# Substitutions in an antibody Fv against a Marvinvirus HNH nuclease domain-containing protein

The target was an HNH nuclease domain-containing protein from Marvinvirus.

Target sequence: MNEQRCTVLVRRRAGSLDPGLDEHSEYLPCEVCGKYAKNLERHHRQFRSRGGLWVPSNILLLCPVCHLSATEEREWTREYGMNVSERQVPEEVPVKLWHEPRMVCLHDDGSFTPAIL

Starting Fv, numbered sequentially along each chain: VH: EVQLLESGGGLVQPGGSLRLSCAASGFTGVVISDSWVRQAPGKGLEWVSSIYRSSGSTYYADSVKGRFTISRDNSKNTLYLQMNSLRAEDTAVYYCARSTVARDESGKYETVWGQGTTVTVSS VL: QAVLTQPASLSASPGASASLTCTLRSGISVSPNQIYWYQQKPGSPPQYLLRYFFDFLKQQGSGVPSRFSGSKDASANAGILLISGLQSEDEADYYCMIEGDADQVFGGGTKLTVL

Predicted starting complex, target first:
């Protein structure tokens, strides 16, 4: 999947809770903290240097603070599923979204489903 | 002004039914969830049920599963709790609560509580 | 084996600080959990105070004084509500809450007395 198509799906996912938002909206919520911003960054859960691809299961739309924390691999970011090792499959690693009570698995069509133990 | 108004409480015999309502008004943020939380006389808070806006998913405490049903009518901005097969241990004040996040850079999270409606289950 | 454990009561003097703990049961780490705090005065509904996950993601409820703050103590596996500059109006019951898998769980509550 190319970067542009991935970005469209990820932005659509980020705005999905608010029916007034779409992938073209100037402001969207950070997927981890929920703060609306226009300077959100696309974070590779599995780093590009470790083979991470431009696919919605591997990309989180984050504010700069959350993105820096994930890039620094702070302990809480691993527990939130923001970092995925090169041996893992991003779609199989649960992530904690700000608006969901359960951790979810992200899918490459831009959807997500509750994680099952 | 942001408000939640519960109604439908009362005195009922064991095995009876009641339907609680919670009318919401004045909310401007993105609704995350609506919940029912109860408090027995002299006791702490006990979560009963929640419904999430995004997924429409409903969740129940083990103590009420199969007897209680949470629902929401978005056109009336009203939350409901249908309570069937009521037991003495269901006696409590029932609060509704709504959790929201502001549509701005603050992303301010709020939970607003109603004043509660009393359910008494007694023979 | 309650999921969240709070001391039943705590006393502190006016002007001092009170540190209210919310301990998660063994097997559930405080680290990934967002801790919600509520205040309840007698005869009134609960009121939302704040939630805490980590320092940049802490959010006060509207009208909640800045002297209320949240934190975590990883060595004790606990969420902490700190109330500094205690006032008599802070005398209340305090509840913590987390969102578990498919549920919400409240602690048993702490009665704070300001002597």
């Amino acid at each position: 999947m190319n970067e542009q198509r991935c970005t469209v799906l990820v932005r659509r996912r980020a705005g999905s809770l608010d029916p007034g938002l779409d992938e073209h909206s100037e402001y969207l919520p950070c997927e981890v903290c929920g703060k609306y911003a226009k300077n959100l960054e696309r974070h590779h859960r599995q780093f590009r240097s470790r083979g991470g691809l431009w696919v919605p299961s591997n990309i989180l739309l984050l504010c700069p603070v959350c993105h820096l924390s994930a890039t620094e691999e702070r302990e809480w970011t691993r527990e939130y599923g923001m970092n995925v090792s090169e041996r893992q499959v991003p779609e199989e690693v649960p992530v904690k979204l700000w608006h969901e009570p359960r951790m979810v698995c992200l899918h490459d069509d831009g959807s997500f489903t509750p994680a099952i133990l | 002004e942001v408000q939640l108004l519960e109604s439908g409480g009362g005195l009922v015999q064991p095995g009876g039914s009641l339907r609680l309502s919670c009318a919401a008004s004045g909310f401007t943020g993105v609704v995350i969830s609506d919940s029912w939380v109860r408090q027995a006389p002299g006791k702490g808070l006990e979560w009963v049920s929640s419904i999430y806006r995004s997924s429409g998913s409903t969740y129940y405490a083990d103590s009420v599963k199969g007897r209680f049903t949470i629902s929401r009518d978005n056109s009336k901005n009203t939350l409901y709790l249908q309570m069937n097969s009521l037991r003495a241990e269901d006696t409590a004040v029932y609060y509704c609560a709504r959790s929201t996040v502001a549509r701005d850079e603050s992303g301010k999270y709020e939970t607003v509580w109603g004043q509660g409606t009393t359910v008494t289950v007694s023979s | 084996q309650a999921v969240l454990t709070q001391p039943a009561s705590l006393s502190a003097s006016p002007g001092a600080s009170a540190s209210l703990t919310c301990t998660l049961r063994s097997g559930i780490s405080v680290s990934p959990n967002q801790i919600y705090w509520y205040q309840q005065k007698p005869g009134s509904p609960p009121q939302y105070l704040l939630r805490y996950f980590f320092d940049f993601l802490k959010q006060q409820g509207s009208g909640v004084p800045s002297r209320f703050s949240g934190s975590k103590d990883a060595s004790a596996n606990a969420g902490i509500l700190l109330i500094s500059g205690l006032q008599s109006e802070d005398e209340a019951d305090y509840y913590c809450m987390i969102e578990g898998d498919a549920d919400q769980v409240f602690g048993g509550g702490t009665k704070l007395t300001v002597l």

All structures, and all judgments of whether binding rose, fell or held, were computed rather than measured.

## Candidate 1: VH V101M

VH V101, in CDR-H3, rested against target W98 and was changed to methionine. The substitution greatly improved predicted affinity and was carried forward.

Methionine kept the W98 contact. Elsewhere, VL F56 gained a backbone hydrogen bond to target K35, and VL A102 met target R102. A longer, flexible nonpolar side chain may have fitted the tryptophan better and let neighboring loops settle.

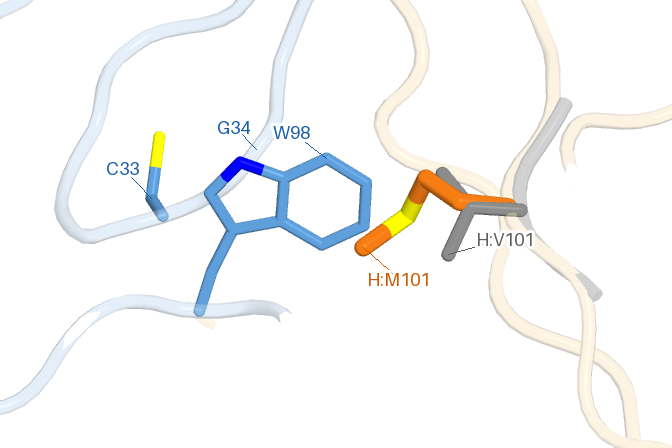
VH V101M beside target C33, G34 and W98, with the old side chain gray, the new one orange and target residues blue. These views use one predicted model apiece and draw its polar contacts as dashes; the text goes by what most predictions agree on, which may be fewer bonds.

## Candidate 2: VH Y52L/R103Y

VH Y52 in CDR-H2 lay against target P101, while VH R103 in CDR-H3 formed a salt bridge with target D18 and touched target Y36. With leucine and tyrosine in their places, predicted binding moved sharply downward, and both substitutions were dropped.

The complex could not be modelled reliably. Tyrosine cannot replace arginine's charge, and leucine offers proline no aromatic face, so either loss could have mattered.

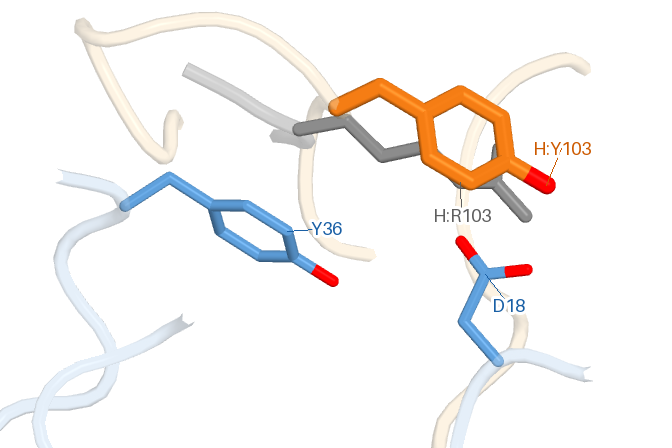
VH R103Y with target D18 and Y36.

## Candidate 3: VH I32L/D104Y and VL F56M

VH I32 in CDR-H1 contacted target W98, and VH D104 in CDR-H3 shared a backbone hydrogen bond with target Y36. VL F56 in CDR-L2 touched target C33, V65 and C66, besides bonding to K35. Swapped into the best design so far, the three substitutions severely impaired modelled binding and were not kept.

No dependable binding geometry emerged, so the damage could not be traced to any one contact.

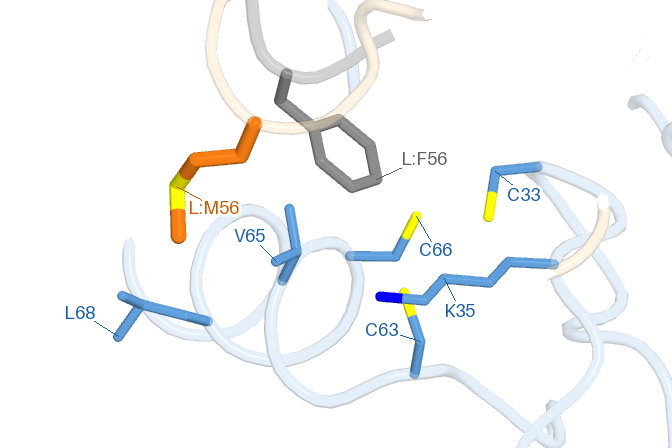
VL F56M with target C33, K35, V65 and C66.

## Candidate 4: VH D104Y and VL F56W

Tyrosine again replaced VH D104 beside target Y36, while VL F56, on target C33, V65 and C66, grew to tryptophan. Relative to the best design so far, the pair weakened the predicted association and was set aside.

The tyrosine touched target Y27, but the Y36 backbone bond disappeared, as did contacts from VH E105 to target Y27 and VL P32 to target Y80. Tryptophan retained only V65, suggesting that its larger ring fitted this patch poorly, although either substitution could have been responsible.

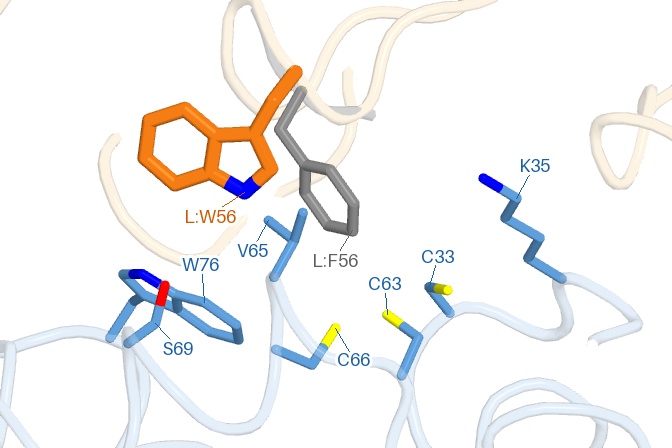
VL F56W with target C33, K35, V65, C66 and W76.

## Candidate 5: VH V31T and VL F54T/G100L

VH V31 in CDR-H1 grazed target L17, VL F54 in CDR-L2 leaned on target W76, and VL G100 in CDR-L3 brushed target P101. The variant was predicted to bind more strongly and became the best design so far.

Both threonines preserved the earlier contacts, while the leucine found no lasting partner. VH M101 now also reached target G34, VL L57 target W76, and VL A102 target P101. VL F56 lost target C33 and K35, and VL P32 lost target Y80. The benefit may have come from this resettling, with no single substitution isolated as its cause.

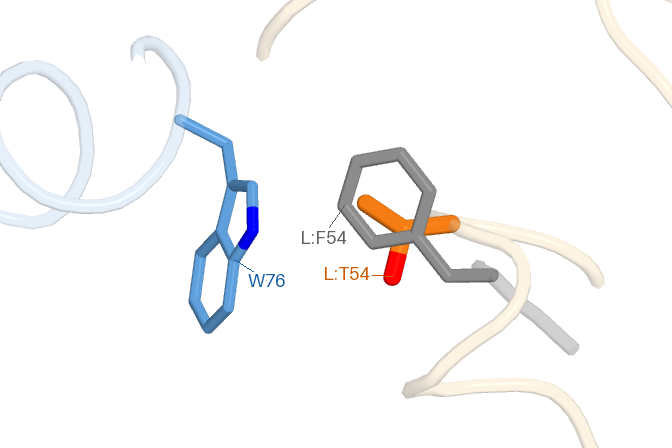
VL F54T beside target W76.

## Candidate 6: VH R53F and VL A102W

VH R53 in CDR-H2 lay along target L17, and VL A102 in CDR-L3 sat against target P101 and R102. Making both aromatic greatly weakened predicted affinity, so neither substitution was retained.

Phenylalanine hardly reached L17. Tryptophan kept alanine's partners, but neighboring VL D101 lost its salt bridge to target R102. Crowding where a methyl group had sufficed, or poorer packing on L17, could explain the decline.

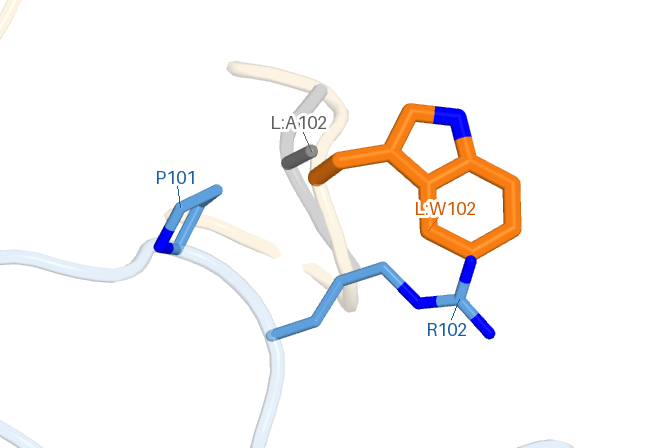
VL A102W beside target P101 and R102.

## Candidate 7: VH M101K and VL I35V

VH M101 covered target G34 and W98, whereas VL I35 in CDR-L1 had no persistent target contact. With lysine and valine substituted, computed binding fell steeply, and the candidate was discarded.

Lysine kept both contacts and added a hydrogen bond to the backbone of target C33. That bond probably could not repay the cost of removing a charge from water, though an indirect effect of VL I35V was not excluded.

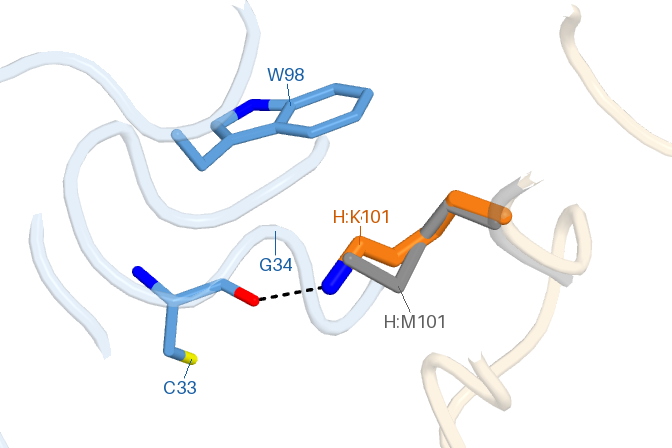
VH M101K with target C33, G34 and W98.

## Candidate 8: VL Q34W/F53L

VL Q34 in CDR-L1 had no regular partner, while VL F53 in CDR-L2 touched target W76 and Y80. Introduced into the best design so far, the pair boosted predicted binding and was carried forward.

Tryptophan only skimmed Y80, and leucine kept W76 alone. VH V30 gained target Y36, while VL F56 lost target V65. An aliphatic side chain apparently sufficed against W76, but these contacts did not clearly explain the gain.

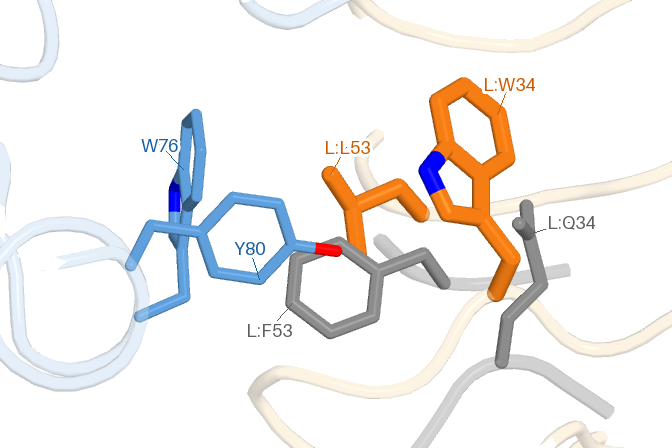
VL Q34W/F53L with target W76 and Y80.

## Candidate 9: VH S54Y

VH S54 in CDR-H2 hydrogen-bonded to target E100. Compared with the best design so far, tyrosine here left the modelled association about the same and was not adopted.

The ring spread across target S16, L17, H99 and F112, and VH S55 took over the E100 bond. The added packing may merely have offset the cost of accommodating it.

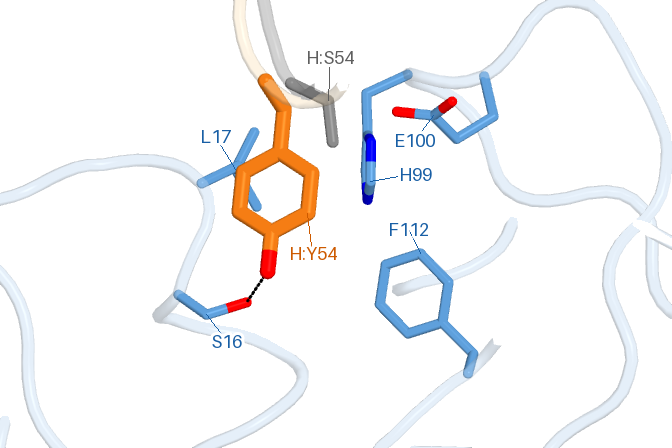
VH S54Y among target S16, L17, H99, E100 and F112.

## Candidate 10: VH D104I

By this stage VH D104 made only glancing contact with target Y36. The isoleucine variant was expected to bind about as strongly, and aspartate stayed.

Isoleucine was equally peripheral, although VH M101 gained contact with Y36. The acidic side chain therefore seemed to contribute little in this design.

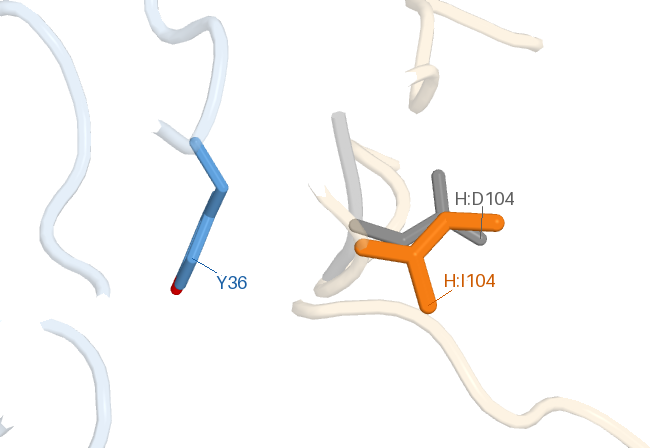
VH D104I beside target Y36.

## Candidate 11: VH Y59D and VL S31H

VH Y59 in CDR-H2 rested on target P101 and R102, and VL S31 in CDR-L1 lightly touched target E75 and W76. The two substitutions left predicted affinity essentially as it was and were not kept.

Histidine settled against E75. The new aspartate formed a salt bridge with R102 while VL D101 lost its own, so one ion pair probably just replaced another. New contacts from VH Y52 to target E100 and VH S57 to target R102 brought no evident net benefit.

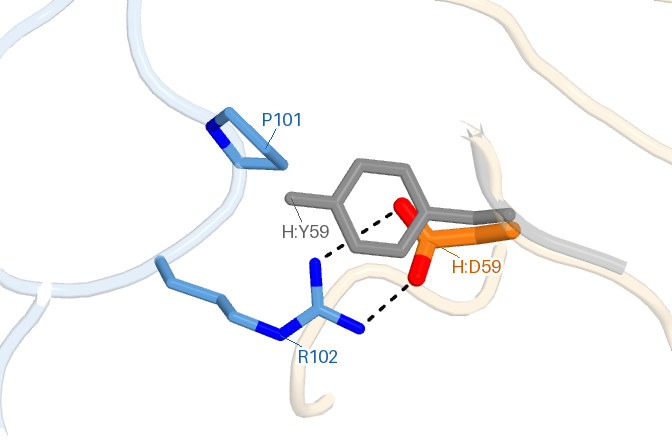
VH Y59D with target P101 and R102.

## Candidate 12: VH S54A and VL D101N

These substitutions removed the VH S54 hydroxyl that bonded to target E100 and the VL D101 charge that paired with target R102. Computed binding moved in neither direction appreciably, and the best design so far stood.

Alanine touched target L17, and asparagine had no stable contact. The lost polar bonds may have been worth little in competition with water, or the new packing may have compensated.

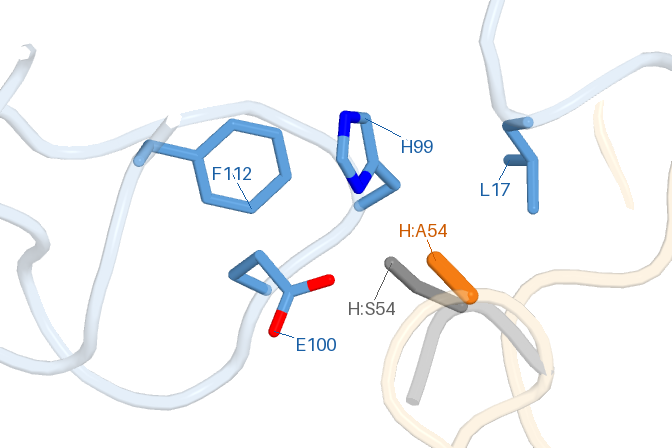
VH S54A with target L17, H99, E100 and F112.

## Candidate 13: VH I32L and VL L53G

VH I32 nestled against target W98 and H99, and VL L53 against target W76. Placed in the best design so far, leucine and glycine impaired predicted binding and were rejected.

VH L32 kept both partners, but glycine gave up W76 and only grazed target Y80. Other contacts shifted: VH D104 regained its backbone bond to target Y36, while VH V30 lost target D18 and Y36, and VH R53 lost target L17. Uncovering W76 was a plausible cause, as was altered branching at VH 32 disturbing its neighbors.

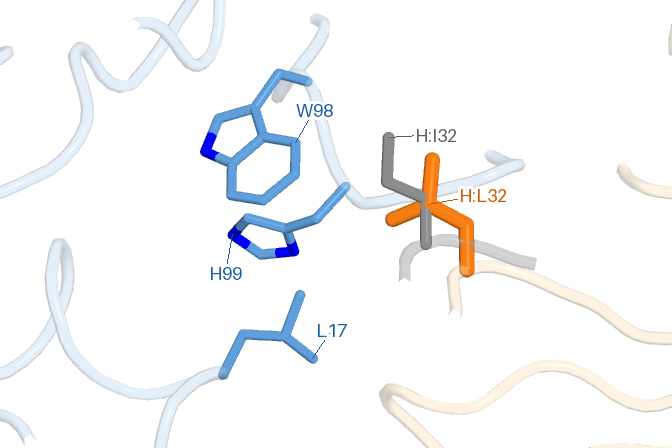
VH I32L with target L17, W98 and H99.

## Candidate 14: VL W34F/T54P/D101N

VL W34 brushed target Y80, VL T54 touched target W76, and VL D101 paired with target R102. The triple variant was predicted to bind less strongly and was not carried forward.

Phenylalanine and proline kept similar contacts, while asparagine only skimmed target P101 and R102. VL L57 lost target V65 and C66, although VL F56 regained V65 and VL L53 regained Y80. Since D101N had been tolerated in candidate 12, proline distorting CDR-L2 or the smaller ring at VL 34 seemed likelier causes.

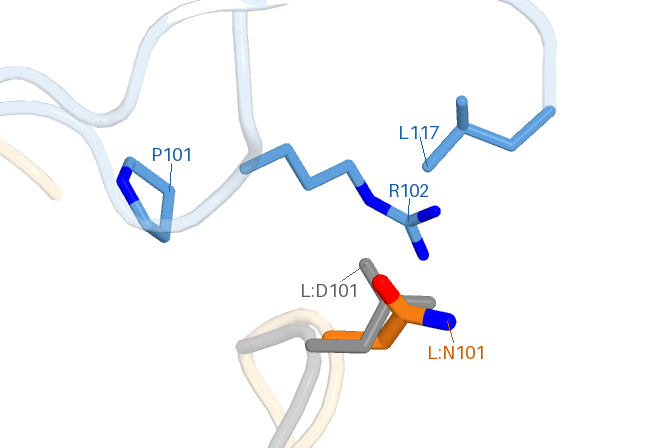
VL D101N with target P101, R102 and L117.

## The best design and what the predictions favored

Candidate 8 ranked best overall, carrying VH V31T/V101M and VL Q34W/F53L/F54T/G100L. Its predicted binding was far better than that of the starting design.

Final sequence: VH: EVQLLESGGGLVQPGGSLRLSCAASGFTGVTISDSWVRQAPGKGLEWVSSIYRSSGSTYYADSVKGRFTISRDNSKNTLYLQMNSLRAEDTAVYYCARSTMARDESGKYETVWGQGTTVTVSS VL: QAVLTQPASLSASPGASASLTCTLRSGISVSPNWIYWYQQKPGSPPQYLLRYLTDFLKQQGSGVPSRFSGSKDASANAGILLISGLQSEDEADYYCMIELDADQVFGGGTKLTVL

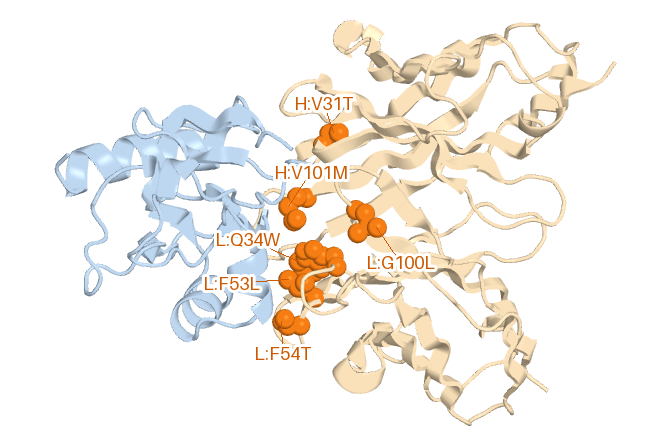
The final complex, with the target pale blue, the binder pale orange and side chains differing from the start as orange spheres.

The predictions favored nonpolar cover for two target tryptophans. At W98, the clearest preference was methionine at VH 101, alongside VH I32. At W76, medium-sized side chains sufficed: VL L53, T54 and L57, the last also reaching target C33, V65 and C66. Around these, the favored design kept VH R103 paired with target D18, VH V30 and R53 on target L17, and aromatic VH Y52 and small VL A102 against target P101. VH 54, 59 and 104 and VL 31 and 101 tolerated some change without predicted gain.

The cautions all came from combined substitutions and were therefore less certain. The predictions argued against a positive charge at VH 101, tryptophan at VL 56 or 102, glycine at VL 53, proline at VL 54, and giving up VH Y52 and R103 together.